Engineer: The target is a bacterial chemotaxis protein: MKEFIEYLTRQIDAGRDDIMALEKDGRQDDADFAKVRTNIYEVCRTVTNALKDRPNAGAGAVKAQLERFRTAWQAALDKAREHGDARNIVVEETKLAALADVAAHFPEADR

The starting nanobody, numbered sequentially along its chain, is: DVQLVESGGGLVQPGGSLRLSCAASESINSLANTAWYRQGPGEQRELVAVIPDDLFIFYADSVKGRFTISRDNAKNMVYLLMSNLRPEDTAVYYCNRDENGPWGQGTQVTVSS

The predicted pose of the binder on its target:
Amino acid sequence: MKEFIEYLTRQIDAGRDDIMALEKDGRQDDADFAKVRTNIYEVCRTVTNALKDRPNAGAGAVKAQLERFRTAWQAALDKAREHGDARNIVVEETKLAALADVAAHFPEADR
Amino acid sequence: DVQLVESGGGLVQPGGSLRLSCAASESINSLANTAWYRQGPGEQRELVAVIPDDLFIFYADSVKGRFTISRDNAKNMVYLLMSNLRPEDTAVYYCNRDENGPWGQGTQVTVSS
């Protein structure tokens, strides 16, 4: 779990640096999507820290919450596609891509 | 540098309701998460609720069904509506976007019979 939280922290720090550079370069749309991506790493770290130390919570509770995020954001993407909402399609795709990266770095063993 | 200021705490009897407010010094858009935490006497700070976007909200199991987090982006406000309050809900409540700080002063909620 410590390595997972460190990974999330590195992604947050890199994302904040990317946002700053993009804004300085006048690339506001790209900066906005970098904010979306960075926010996913932030919320995942927040929930992980909240759940990892609770009795009977541990890594299993974190994994379950990540799946709830995925389900909710997939539904949001489906709705955005149904309505042809181009900006929200990119927003939801960005969220799901970041979440998939988070999940790929989640430790499988709970020991 | 976003500053968040909590308000709306107070003394209430068990079963009562309160609405806490979180005012931001800068725009809070729908793409940024905001969270409510609480810290009871002698306890560690714990996450109560987080609103990552308008489409999904997380609640701690201890408050699920009784507390509602909401966001008003036009007013740069996040709210926590607390219903059916119990003595165990007594704590200083904080809102924050970064769990590593900085933390505000919080707002005291006291539920006393």

Analyst: All structures and outcomes here are computed predictions about the interface, not measurements.

Engineer: In the first trial, how does the binder change F56D affect recognition of the target?

Analyst: Predicted recognition is essentially the same. Phe56 in CDR2 rests against the target's Gln65, Arg68 and Phe69. Aspartate instead packs and hydrogen-bonds with target Trp73 and forms a salt bridge to Lys95, apparently an even trade. The starting design remains the incumbent.

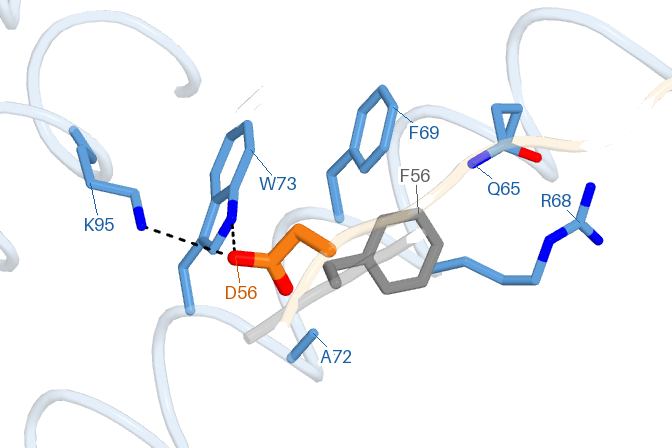
F56D is shown with the old side chain gray, the new one orange, and target residues including Phe69, Trp73 and Lys95 blue. Only one of the repeated predictions is pictured each time, with dashes for its possible hydrogen bonds; only those that persist from model to model count as bonds in the text.

Engineer: Is L31V, in CDR1, likely to strengthen binding?

Analyst: No, it is predicted to be neutral. Leu31 touches target Val36 and makes a backbone hydrogen bond to target Asn39. The shorter valine holds no steady contact, so those interactions seem dispensable here.

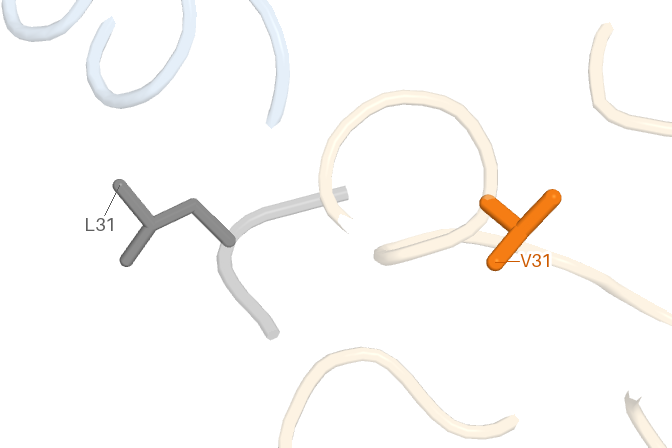
L31V is shown with the old binder laid onto the new pose and no target residue near enough to draw.

Engineer: Does L55K weaken or strengthen the binder's grip?

Analyst: Neither, the modelled grip is essentially unchanged. Lysine keeps this CDR2 leucine's contact with target Ala76, plausibly through its hydrocarbon stem. Binder Phe58 also picks up target Ala50, without evident benefit.

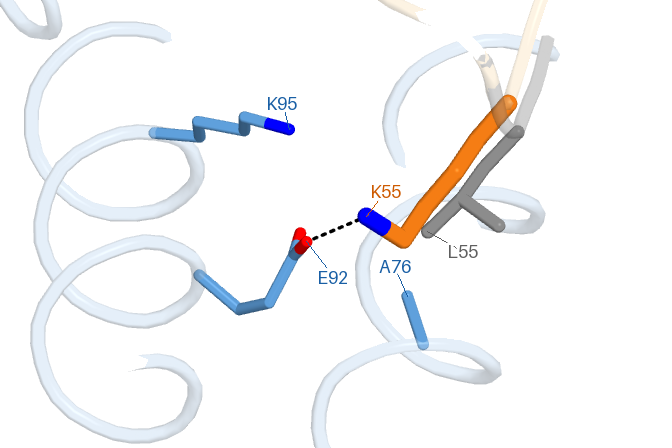
L55K is shown beside target Ala76, Glu92 and Lys95.

Engineer: Does F56L make the binder stick better?

Analyst: No, computed binding stays roughly where it was. Leucine only grazes target Gln65, giving up the ring's packing there and on Arg68 and Phe69. Together with the aspartate result, this suggests that position 56 does not need an aromatic ring.

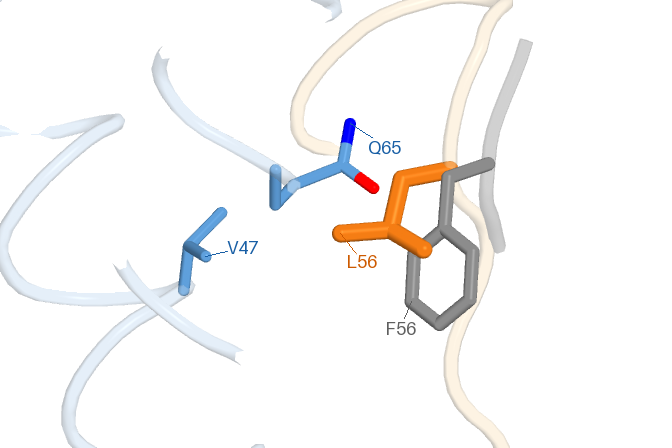
F56L is shown near target Val47 and Gln65, with the old binder laid onto the new pose.

Engineer: What does F58T do to recognition?

Analyst: Predicted recognition suffers. Phe58 in CDR2 lies against target Leu51, and with threonine no reliable bound arrangement emerges. A small, partly polar side chain probably cannot cover that hydrophobic surface.

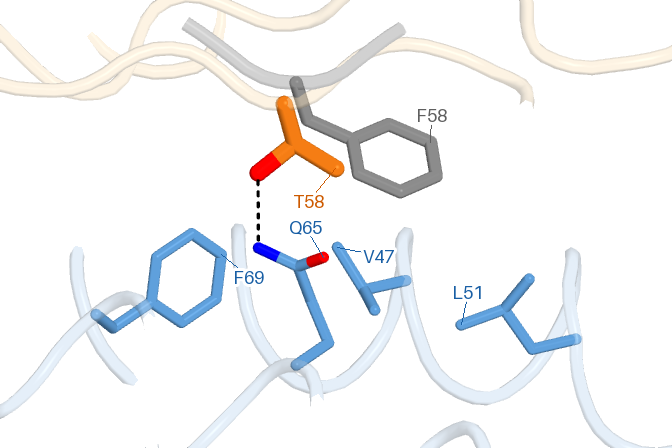
F58T is shown with target Val47, Leu51, Gln65 and Phe69.

Engineer: Is A32S likely to strengthen binding?

Analyst: No, the prediction is neutral. Alanine and serine at this CDR1 position both just brush target Asn39, so the added hydroxyl appears to find no useful partner.

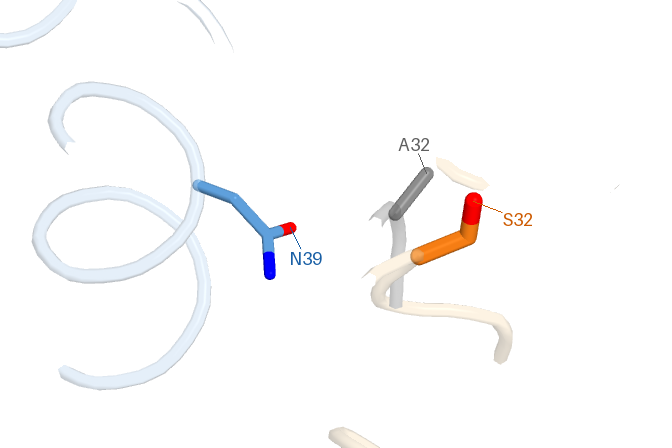
A32S is shown next to target Asn39.

Engineer: Does D98P, in CDR3, loosen or tighten the grip?

Analyst: Neither, according to the prediction. Proline trades Asp98's salt bridges with target Arg16 and Arg45 for packing against target Thr46. Binder Asn33 gains hydrogen bonding to target Asn39 and binder Phe58 reaches target Val47, while binder Glu99 loses its hydrogen bond to target Asn49. Gains and losses may cancel.

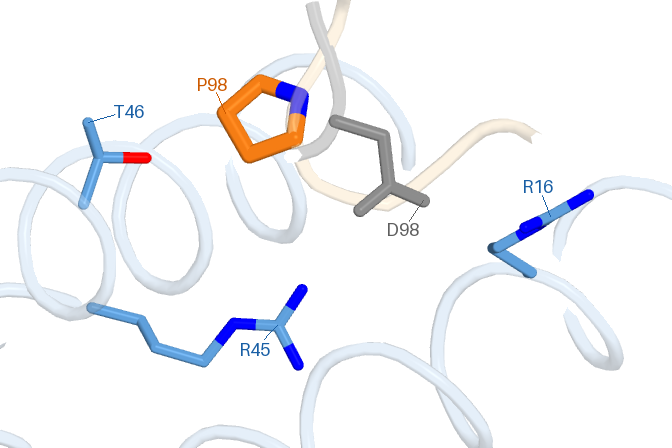
D98P is shown with target Arg16, Arg45 and Thr46.

Engineer: Does the binder stick better with D98Y?

Analyst: No, expected binding is about level. Tyrosine also exchanges the salt bridges for contact with target Thr46, which may compensate. Elsewhere, binder Asn33 meets target Glu42, and binder Lys64 comes near the similarly charged target Arg54.

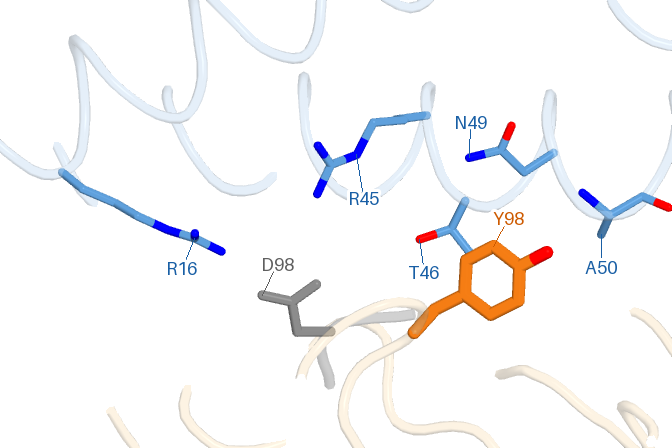
D98Y is shown among target Arg16, Arg45, Thr46, Asn49 and Ala50.

Engineer: How does L55D affect recognition?

Analyst: It looks much the same in the model. Aspartate still touches target Ala76 but puts a negative charge near target Glu92. Binder Phe58 gains contact with target Val47, perhaps offsetting any repulsion.

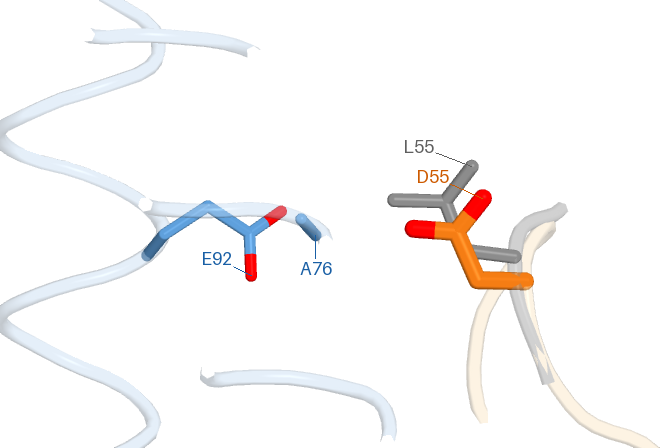
L55D is shown beside target Ala76 and Glu92.

Engineer: Is V50L likely to strengthen binding?

Analyst: No, it is computed to be neutral. Val50 in CDR2 scarcely reaches target Val47, while the longer leucine settles against target Thr46. That contact brings no clear advantage, and the starting design is still the incumbent.

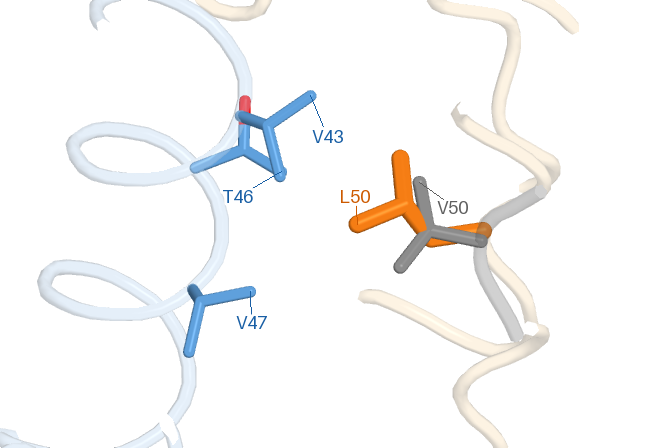
V50L is shown with target Val43, Thr46 and Val47.

Engineer: Does P52R weaken or strengthen the grip?

Analyst: It weakens the predicted grip. Pro52 in CDR2 sits against target Val43, and the arginine version cannot be placed with confidence. A long, charged side chain may fit poorly on this nonpolar spot, or the loop may need proline's rigidity.

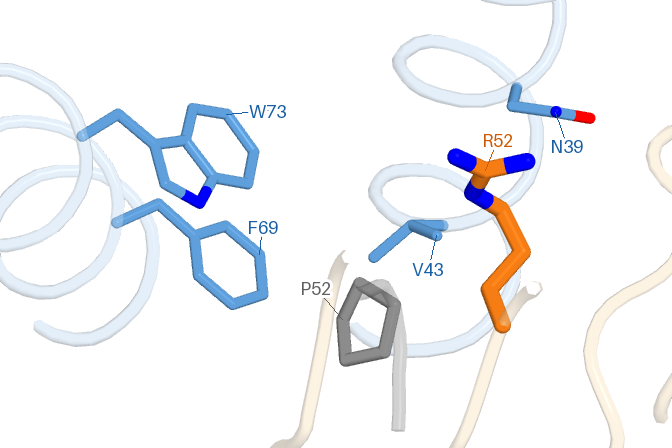
P52R is shown among target Asn39, Val43, Phe69 and Trp73.

Engineer: Does N33Q make the binder stick better?

Analyst: Yes, predicted binding improves. Asn33 in CDR1 makes a backbone hydrogen bond to target Asn39 and touches Val43. Glutamine keeps both, adds packing against target Glu42 and hydrogen-bonds to target Thr46. Its extra methylene probably lets the amide reach further along the helix. N33Q is carried forward in the new incumbent.

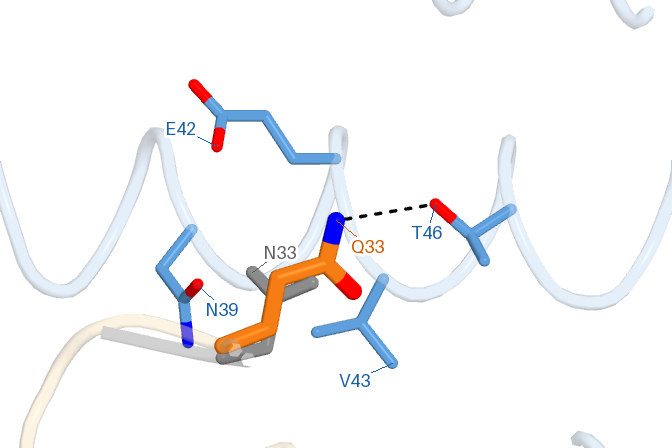
N33Q is shown with target Asn39, Glu42, Val43 and Thr46.

Engineer: What is the effect of F58Q on recognition?

Analyst: Modelled recognition suffers badly. In the incumbent, Phe58 nestles against target Val47, Leu51 and Gln65, whereas glutamine leaves the binding geometry uncertain. As with threonine, a polar side chain seems a poor substitute on this largely hydrophobic patch.

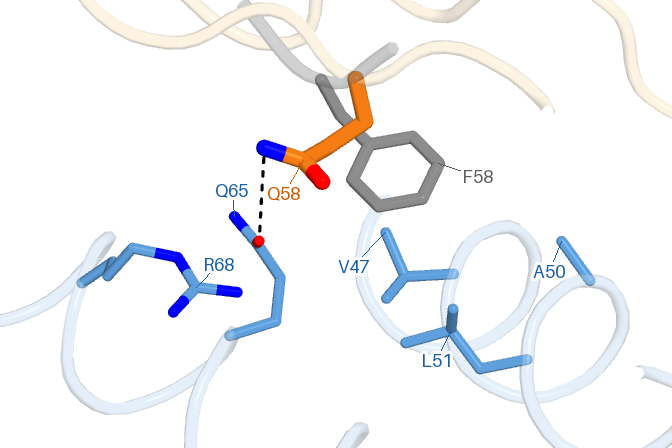
F58Q is shown among target Val47, Ala50, Leu51, Gln65 and Arg68.

Engineer: Is Q33S likely to strengthen binding?

Analyst: No, it is predicted to weaken it. Serine keeps the backbone hydrogen bond to target Asn39 and also bonds to it through its side chain, but loses target Glu42, Val43 and Thr46. This supports the idea that reach matters here, beyond polarity alone. Gln33 stays.

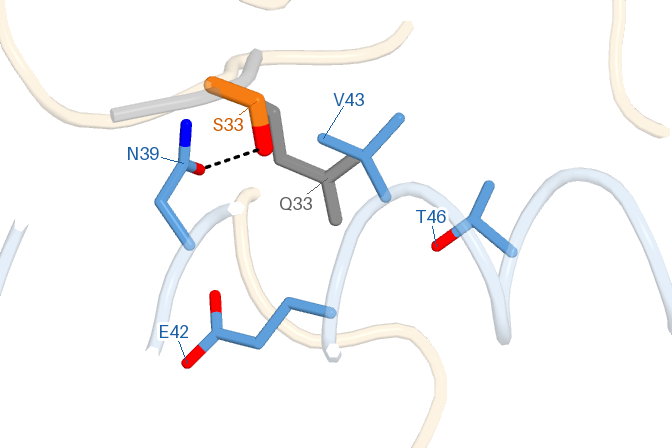
Q33S is shown with target Asn39, Glu42, Val43 and Thr46.

Engineer: Does F58I loosen or tighten the grip?

Analyst: It loosens the computed grip. Isoleucine only skims target Val47 and Arg54, losing the ring's packing on Val47, Leu51 and Gln65. Binder Leu47 and Leu55 lose target Thr46 and Ala76 respectively, although binder Pro52 gains target Phe69. Hydrophobicity alone seems insufficient, and the ring's size and flat shape probably matter.

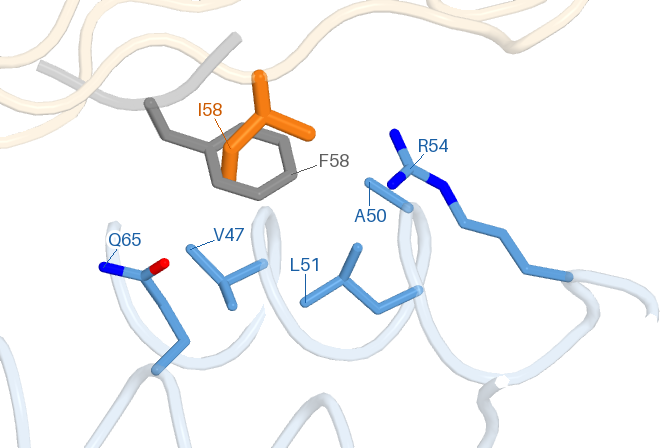
F58I is shown among target Val47, Ala50, Leu51, Arg54 and Gln65.

Engineer: Does the binder stick better with D98W?

Analyst: No, predicted binding is far worse. The incumbent's Asp98 forms a salt bridge with target Arg45. Tryptophan removes the charge and yields no trustworthy placement, perhaps because its bulk is hard to accommodate.

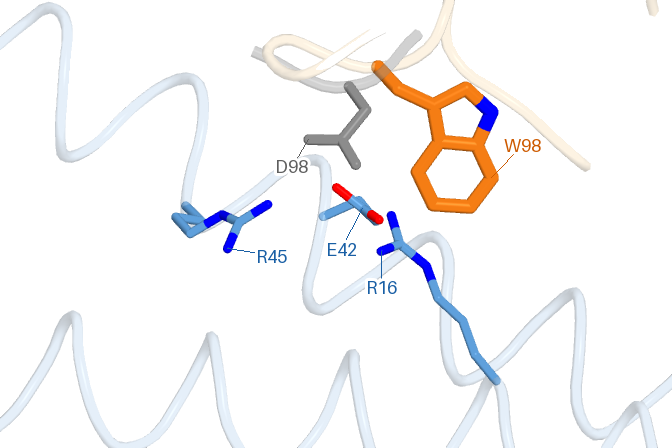
D98W is shown with target Arg16, Glu42 and Arg45.

Engineer: How does D98F affect recognition?

Analyst: Recognition suffers in the prediction. The salt bridge to target Arg45 goes, and no dependable arrangement replaces it. Yet proline and the similarly sized tyrosine are tolerated in the starting design, so neither lost charge nor bulk is a full explanation. Gln33 or tyrosine's hydroxyl might make the difference, but the contacts do not settle it.

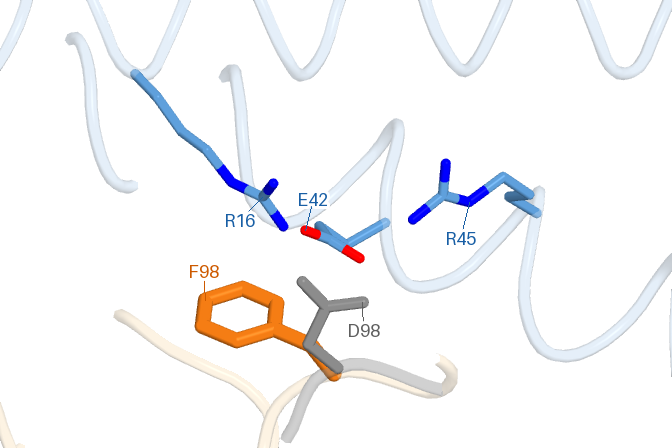
D98F is shown with target Arg16, Glu42 and Arg45.

Engineer: Is N100R likely to strengthen binding?

Analyst: Yes, stronger binding is predicted. Asn100 in CDR3 hardly meets target Arg45, while arginine lies against it and forms a salt bridge with target Asp13. Binder Leu31 also gains contact with target Lys35. These gains apparently outweigh placing a positive charge near target Arg16 and Arg45. N100R joins N33Q in the incumbent.

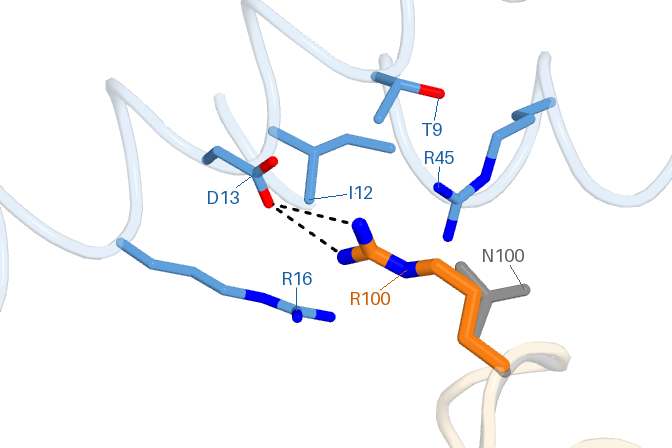
N100R is shown among target Thr9, Ile12, Asp13, Arg16 and Arg45.

Engineer: Does L55I weaken or strengthen the grip?

Analyst: It strengthens the modelled grip. Leucine touches only target Ala76, as lysine and aspartate do, while isoleucine spreads across Ala72, Trp73 and Ala76. Branching nearer the backbone may suit this helix face better. Binder Val50 gains target Val43, and binder Leu31 loses target Lys35. The change is kept.

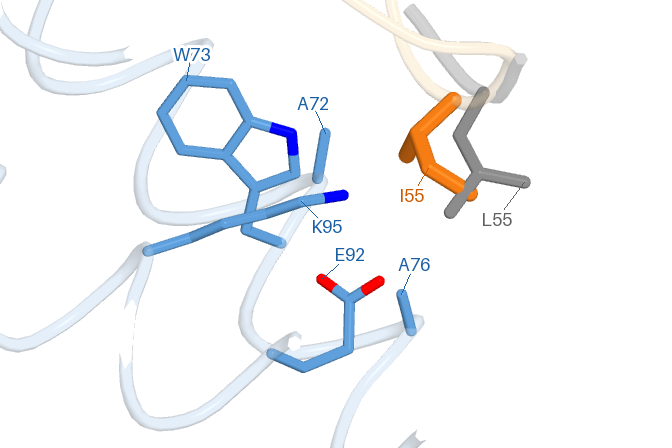
L55I is shown with target Ala72, Trp73, Ala76, Glu92 and Lys95.

Engineer: Which design is best overall?

Analyst: The one carrying N33Q, L55I and N100R. It is predicted to bind far better than the start, with moderate confidence in the modelled interface. Its sequence is: DVQLVESGGGLVQPGGSLRLSCAASESINSLAQTAWYRQGPGEQRELVAVIPDDIFIFYADSVKGRFTISRDNAKNMVYLLMSNLRPEDTAVYYCNRDERGPWGQGTQVTVSS

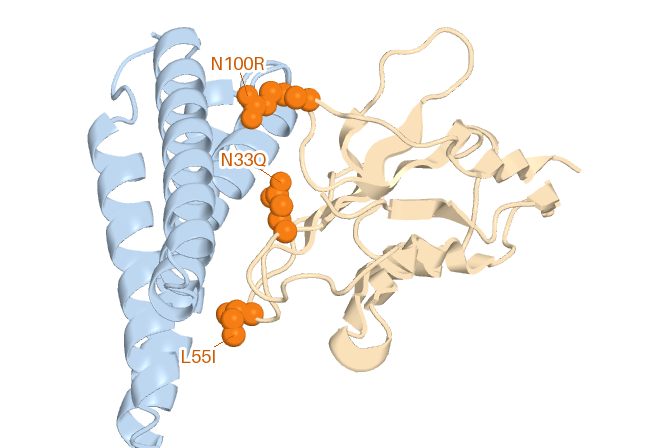
The whole final complex is shown with the target pale blue, the binder pale orange and the changed side chains as orange spheres.

Engineer: What does this target want from a binder?

Analyst: The predictions favor close packing along its helices. On the binder, that means an aromatic Phe58 against target Val47, Leu51 and Gln65, a compact Pro52 on target Val43, and a branched Ile55 across target Ala72, Trp73 and Ala76. They also favor polar side chains with reach: Gln33 to target Thr46, and Arg100 to target Asp13.

Binder acids meet the target's positive charges, with Asp98 the safest choice tried beside target Arg16 and Arg45. Binder Asp53, Asp61 and Glu99 pair with target Lys95, Arg54 and Arg45 respectively, though no trial tests them.

The predictions disfavor smaller or polar replacements for Phe58, arginine at 52, short side chains at 33, and tryptophan or phenylalanine at 98, at least alongside Gln33. Binder positions 31, 32, 50 and 56 tolerate the changes tried but gain nothing clear from them.